The starting design is a 68-residue minibinder that lays two helices against its target, a cyclic-phosphate processing Receiver domain-containing protein from Bacillales.

Target sequence: MIHLYLDDYRRCPKGFKLARNADECLMALQLEEVDILSLDYDLGPSGVTGRDVVTQMINQGLFPREVYLHTSSMCGKKEMYELLYQHKPEYMILHNGPMPAKVAERIAEEYEGV

Starting binder: SRRKRRIAARLSPAISNLDRALAREEARAGREVGGEGGERLYRRLADEISRRANNMWFSVLRAVKALN

Folding the sequences together gives this model.
Amino acid sequence: MIHLYLDDYRRCPKGFKLARNADECLMALQLEEVDILSLDYDLGPSGVTGRDVVTQMINQGLFPREVYLHTSSMCGKKEMYELLYQHKPEYMILHNGPMPAKVAERIAEEYEGV
Amino acid sequence: SRRKRRIAARLSPAISNLDRALAREEARAGREVGGEGGERLYRRLADEISRRANNMWFSVLRAVKALN
Repeated sequence: MIHLYLDDYRRCPKGFKLARNADECLMALQLEEVDILSLDYDLGPSGVTGRDVVTQMINQGLFPREVYLHTSSMCGKKEMYELLYQHKPEYMILHNGPMPAKVAERIAEEYEGV
Repeated sequence: SRRKRRIAARLSPAISNLDRALAREEARAGREVGGEGGERLYRRLADEISRRANNMWFSVLRAVKALN
């Protein structure tokens, strides 16, 4: 089981795998059990976005246990949140914002201490 | 496929164990060196090592996916 962070430029939190584009994120979701997924909307100049990742998650039935949205794009966050809320399984916890510092610190401590 | 997921599940822990060992050494060295300068230098090195471990992890996944 892994924690996954989708971002094309930010520093990855400790204890997370960094997916730098949509293809890496979806491959990890297809091949690994994902606990926490934190999504960005803007993924660089290709035009592919976090919304495209969410669409493929829904189409392929790829849902982690818990989702955060760490994008600074208000419109992108709204789009991803609404799509996930409408289609997610009941077990999936969905947040309309980034990981709180306490959550990130807990995961970093577990990763370092184990 | 289920076979691909099983292979990835066997290889992923080994790479994750390497990342954890590096994180433990980063935390220990930061405490021992002390100060903002020491922490900043060690963080840059650990970030580079973690970036390379992350790239290796995805390379393993790509290889697993390509087995078809």

On the binder's second helix, Trp57, Phe58 and Leu61 cover a largely nonpolar target patch that includes Ile2, Leu18, Met27, Ala28 and Leu31. Nearby, binder Asn54 hydrogen-bonds to the target's backbone, while Asp47 and Arg62 form salt bridges with target Arg11 and Glu24. The first helix meets target Tyr111 through Asp19, Arg20 and Ala23.

All structures and changes in binding described here come from computation, and none is measured. Each round builds on the parent, the best design up to that point.

What does S12T/E26W do to the starting design?

It makes a far better predicted binder, which becomes the parent. Binder Ser12 only grazes target Ile2 and Glu32, whereas Thr12 rests against Glu32 and hydrogen-bonds to it. Binder Trp57 and Leu61 also gain contacts with that glutamate, though Asp19 loses its packing against target Tyr111. Trp26 gives up Glu26's salt bridge to target Lys14 and finds no lasting partner. The network around Glu32 is a plausible source of the gain, but neither substitution is tested alone.

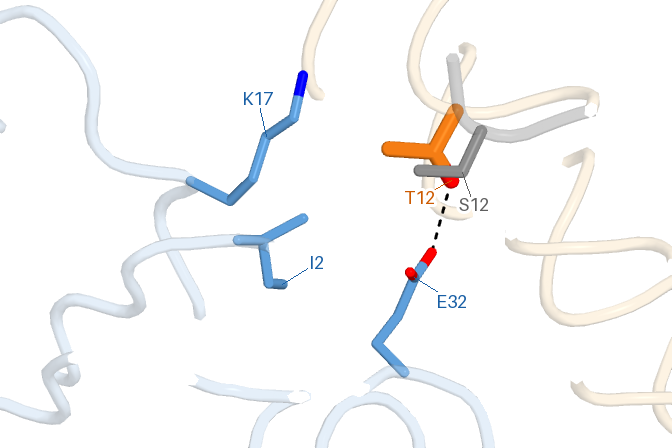
S12T is shown beside target Ile2, Lys17 and Glu32, with the old side chain gray, the new one orange and target residues blue. Dashes in these pictures mark polar contacts in a single prediction; the text counts only contacts that most of the models share.

How does K65Q, near the end of the second helix, fare?

Predicted binding is about the same, so the parent stays. Like lysine, Gln65 lies against target Met27, and it adds a hydrogen bond to target Gln30. Binder Arg5 picks up bonds to the target's backbone too. Such bonds may do little more than replace those made with water.

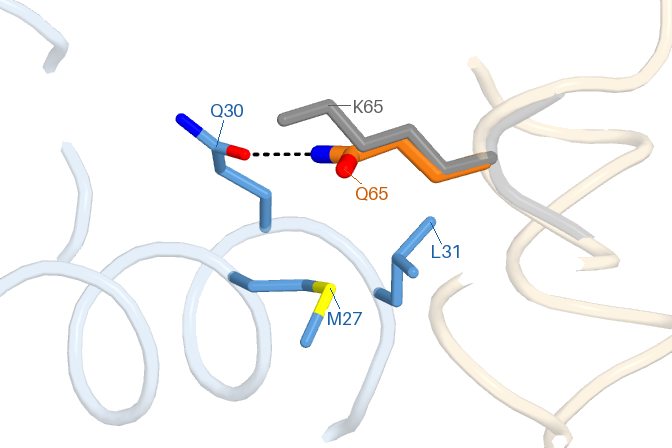
K65Q is shown with target Met27, Gln30 and Leu31.

What happens with D47T/N54V?

The variant is a far poorer predicted binder and is dropped. In the parent, Asp47 pairs with target Arg11, and Asn54 hydrogen-bonds to the backbone of target Leu18. Threonine has no charge and valine's side chain cannot hydrogen-bond, so both links are presumably lost, although the variant cannot be placed reliably on the target.

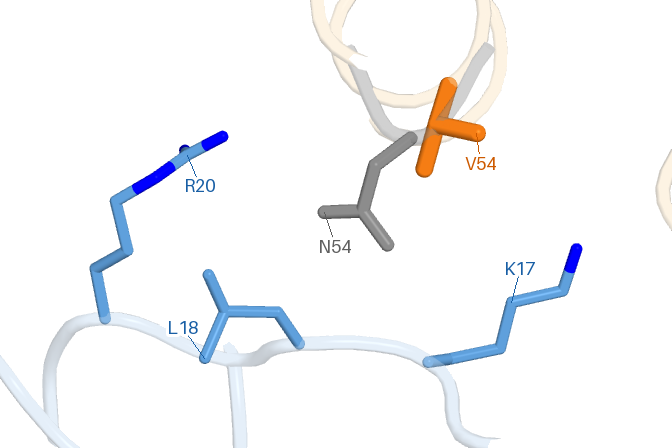
N54V, with the variant laid onto the parent's pose, is shown near target Lys17, Leu18 and Arg20.

And with N54F/W57S?

This too is a much poorer predicted binder, and the parent stands. Phenylalanine lacks Asn54's amide, while serine is too small to replace Trp57, which spans target Ile2, Leu4, Lys17 and Ala28 and hydrogen-bonds to Glu32. Either loss could be responsible, and no dependable bound arrangement emerges to inspect.

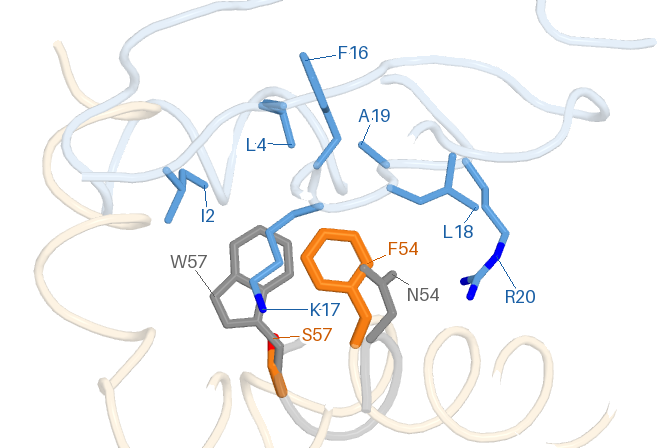
W57S and N54F, laid onto the parent's pose, appear with target Ile2, Leu4 and Phe16 through Arg20.

Does F58L change the prediction?

Yes, it gives a better predicted binder and is carried forward. Binder Phe58 touches target Leu18, Ala19, Glu24 and Met27, while Leu58 keeps only Glu24, and binder Trp57 stops packing against target Glu32. Shrinking contacts do not explain a gain. Perhaps leucine fits with less strain than the rigid ring.

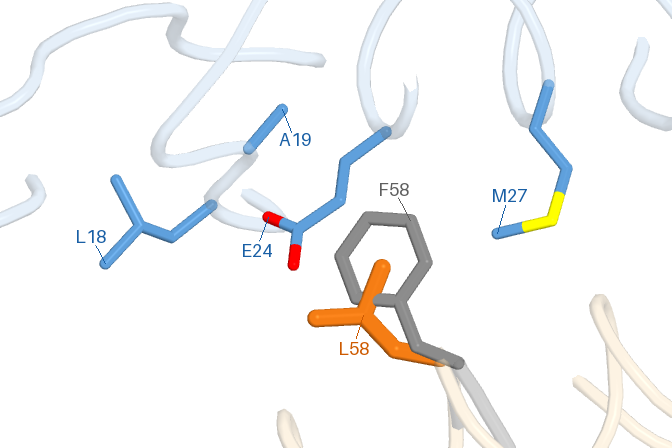
F58L is shown with target Leu18, Ala19, Glu24 and Met27.

What does K65R do in this new parent?

The result is neither a better nor a poorer predicted binder, and Lys65 stays. Arg65 keeps the contact with target Met27 and adds a salt bridge to target Asp23. A charge pair at the rim of an interface may be too well screened by water to help.

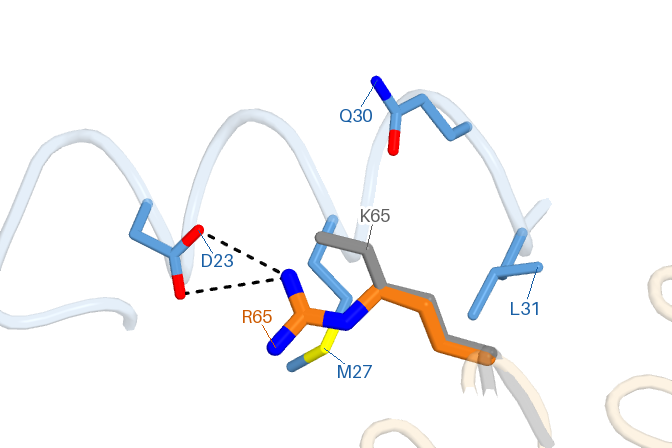
K65R is shown with target Asp23, Met27, Gln30 and Leu31.

What follows from L61A?

A far poorer predicted binder results, so leucine is retained. Binder Leu61 nestles among target Met27, Ala28, Leu31 and Glu32, but alanine reaches only Met27. Binder Arg20 also loses touch with target Val114. As a lone substitution, this ties the loss to position 61, probably because a methyl group leaves nonpolar space unfilled.

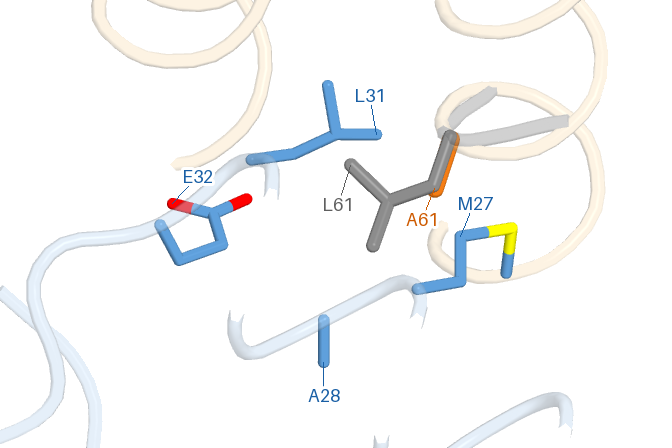
L61A is shown with target Met27, Ala28, Leu31 and Glu32.

How does R20M/L58H compare with the parent?

It is a much poorer predicted binder and is set aside. The parent's Arg20 hydrogen-bonds to the backbone of target Tyr111 and lies against Tyr111 and Val114, while its Leu58 meets target Glu24. Methionine cannot donate that bond, and histidine brings a polar ring to a nonpolar position. Both could hurt, but the variant's placement is too uncertain to tell.

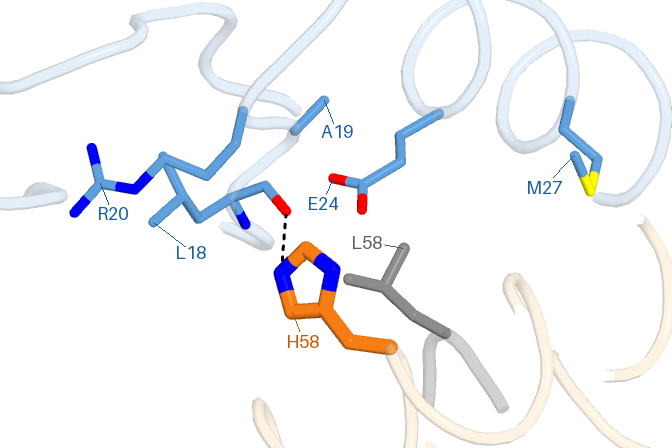
L58H is shown with target Leu18, Ala19, Arg20, Glu24 and Met27.

Does A23L, on the first helix, make a difference?

Hardly: it is a comparable predicted binder and is not kept. Ala23 has no consistent target contact in this parent, and leucine merely brushes target Lys14, apparently burying too little surface to count.

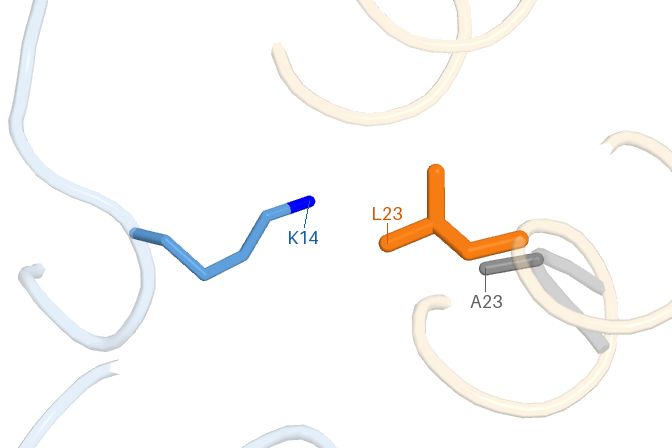
A23L is shown with target Lys14.

What comes of R20M/L61Y?

This round yields a far poorer predicted binder, leaving the parent in place. Methionine again lacks the group that bonds to target Tyr111, and tyrosine may be too bulky or polar for Leu61's place by target Met27 and Leu31. With paired substitutions and no trustworthy pose, the cause stays open.

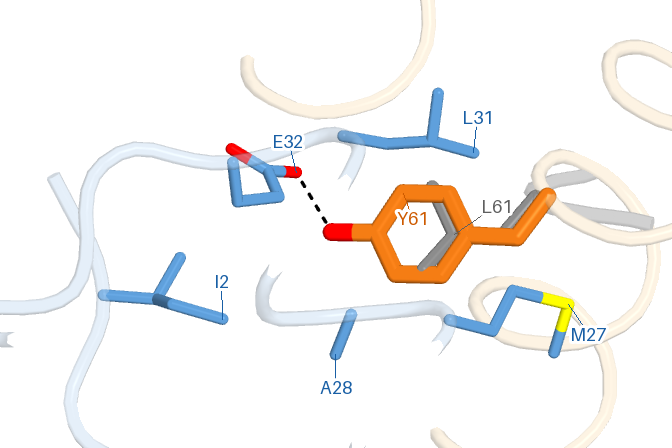
L61Y is shown with target Ile2, Met27, Ala28, Leu31 and Glu32.

Where does D19E/R24H leave the design?

It is about level with the parent as a predicted binder and is not adopted. Glu19 preserves Asp19's hydrogen bond to target Tyr111 despite its extra length. Binder position 24 only trades a glancing contact with target Val114 for one with Glu112.

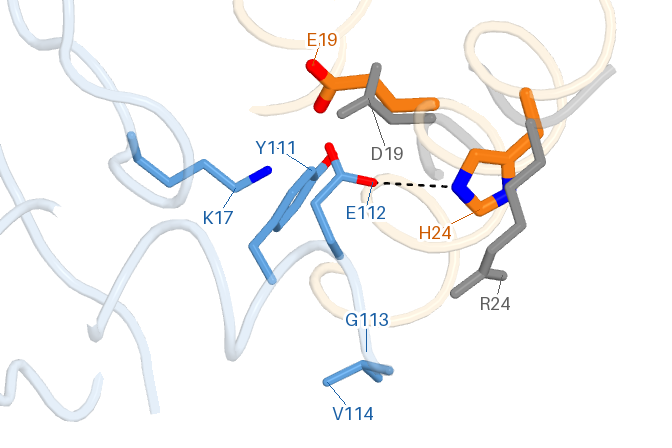
D19E and R24H are shown with target Lys17 and Tyr111 through Val114.

What about R62L/K65M?

The pair makes a far poorer predicted binder and is discarded. Binder Arg62 and Lys65 both lean on target Met27, and Arg62 pairs with target Glu24. The variant has no well-defined pose, but losing two positive charges near the target's acidic Asp23 and Glu24 is a plausible cause.

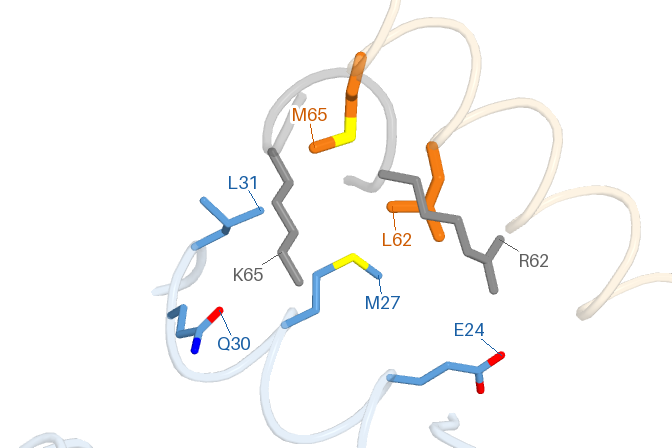
K65M and R62L, laid onto the parent's pose, appear with target Glu24, Met27, Gln30 and Leu31.

Does V60A have an effect?

Predicted binding is essentially unchanged, and Val60 remains. Neither side chain holds a contact with the target. Neighbors along a helix point in different directions, which may be why binder position 60 tolerates alanine while 61 does not.

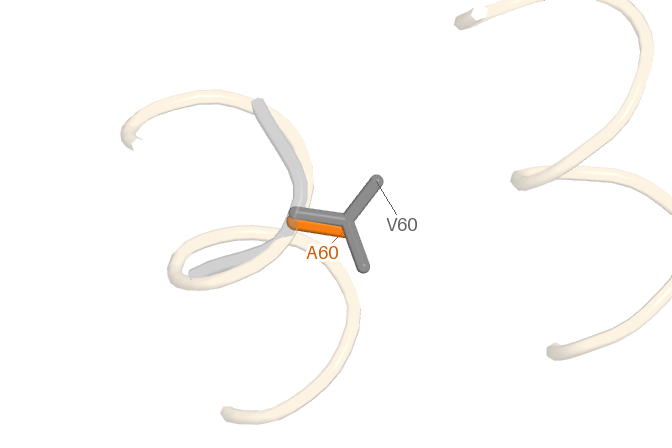
V60A is shown, with no target residue close enough to draw.

How does D19E/R24A turn out?

It is an equivalent predicted binder, so the parent continues. Glu19 again hydrogen-bonds to target Tyr111, and Ala24 lacks arginine's faint contact with target Val114. Together with the histidine variant, this suggests that binder position 24 contributes little.

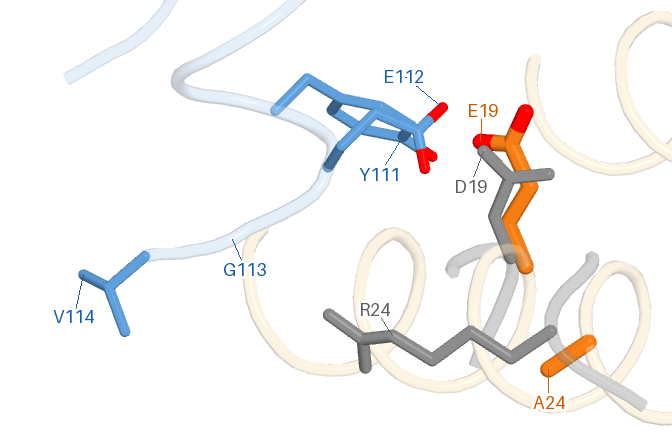
D19E and R24A are shown with target Tyr111, Glu112, Gly113 and Val114.

What does R62K do?

As a predicted binder it roughly matches the parent, which keeps Arg62. Lysine still rests on target Met27 but lacks the salt bridge to Glu24. That particular bridge therefore seems dispensable, although a positive charge in the area may still matter.

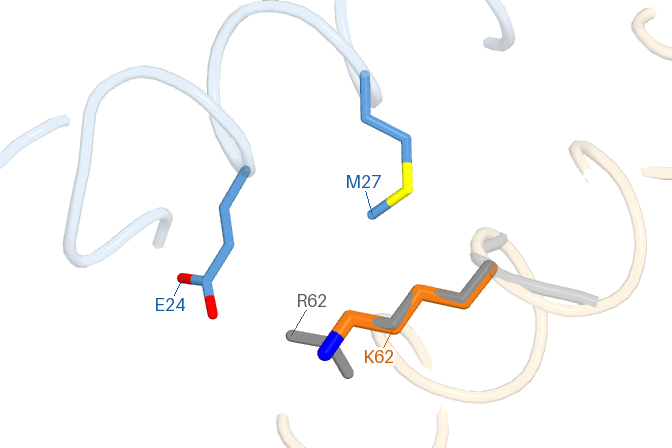
R62K is shown with target Glu24 and Met27.

How does the design respond to A8N/R20M?

It becomes a far poorer predicted binder, and neither substitution is kept. Asn8 loses alanine's light touch on target Leu31 and Glu32. Met20 stays against target Tyr111 but lacks the backbone hydrogen bond and the Val114 contact. Every variant with R20M fares badly, which points toward binder Arg20, yet each carries a second substitution that could be to blame.

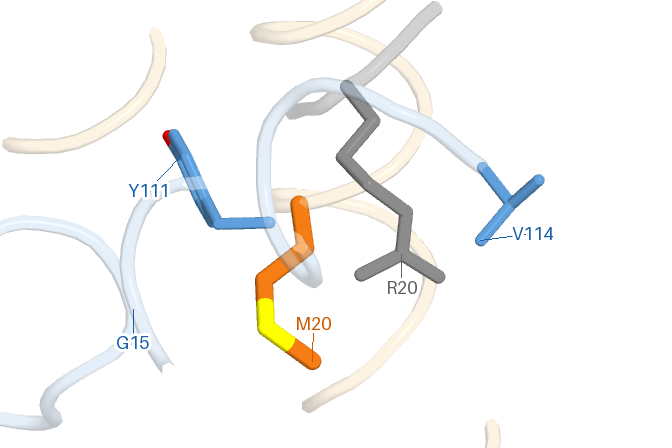
R20M is shown with target Gly15, Tyr111 and Val114.

What is the effect of W26A?

This variant is a better predicted binder and takes over as parent. Neither tryptophan nor alanine holds a target contact, so the contacts offer no explanation. Alanine favors helices and may steady the binder's first helix. The result also suggests that tryptophan's ring was not behind the first round's gain.

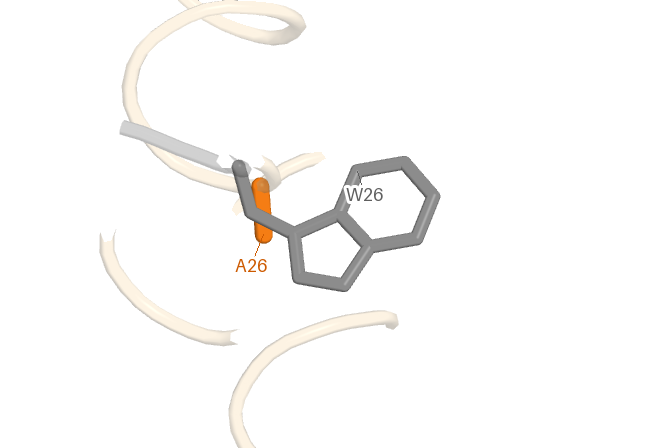
W26A is shown, with no target residue near enough to draw.

How does K65R behave alongside Ala26?

Once more it is a similar predicted binder and is left out. Arg65 again touches target Met27, as lysine does, and forms the extra salt bridge with Asp23 to no evident benefit.

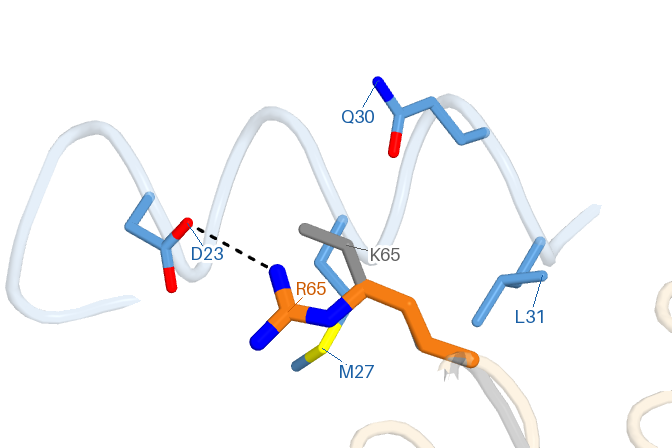
K65R appears beside target Asp23, Met27, Gln30 and Leu31.

What does N54V do by itself?

It produces a far poorer predicted binder, so Asn54 is retained. Asparagine both lies against target Leu18 and hydrogen-bonds to its backbone, whereas the valine variant settles into no reliable position. The missing amide is the likely cause, consistent with the phenylalanine variant. N54V could thus account for the D47T/N54V result, leaving the role of binder Asp47 unresolved.

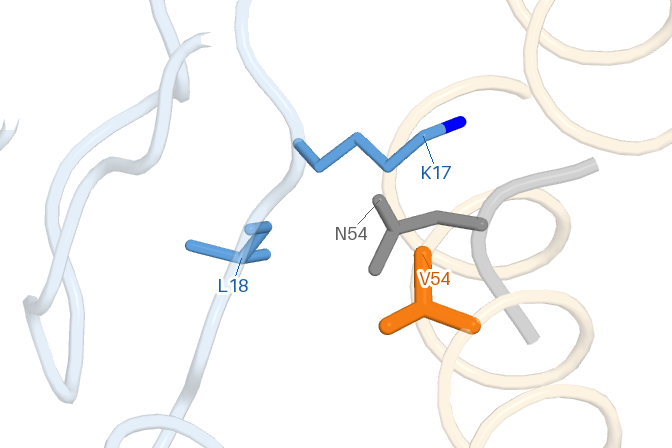
N54V is shown with target Lys17 and Leu18.

Which design comes out best overall?

It is S12T/E26A/F58L, a far better predicted binder than the start, with a confidently modelled interface.

Final binder: SRRKRRIAARLTPAISNLDRALAREAARAGREVGGEGGERLYRRLADEISRRANNMWLSVLRAVKALN

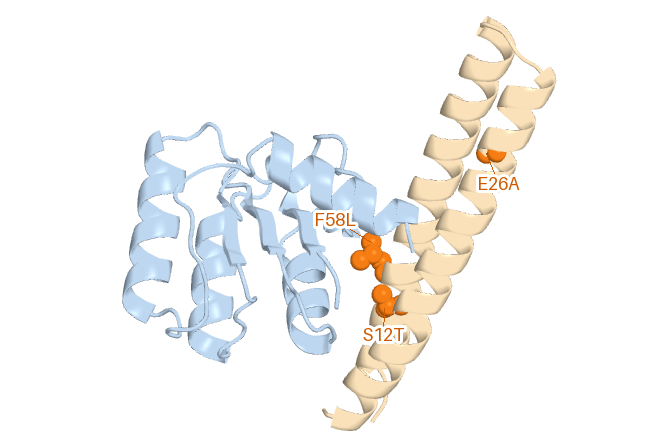
The final complex is shown with the target pale blue, the binder pale orange and side chains that differ from the start as orange spheres.

What does this target want from a binder?

The predictions most clearly favor two residues on the binder's second helix: Asn54, whose amide meets the backbone of target Leu18, and Leu61, which fills the space by target Met27, Ala28 and Leu31. They also prefer leucine to phenylalanine at binder position 58, and alanine to tryptophan at 26.

On the less direct evidence of paired substitutions, they favor Thr12 and Trp57 as hydrogen-bond partners for target Glu32, Arg20 against target Tyr111, and some positive charge around binder positions 62 and 65. Binder position 19 accepts either acidic residue, and 23, 24 and 60 tolerate the substitutions tried.

The predictions argue against removing the amide at 54 or trimming Leu61 to alanine, and more tentatively against Met20, Ser57, His58 or Tyr61 in the binder. Extra polar contacts from position 65 bring no predicted gain.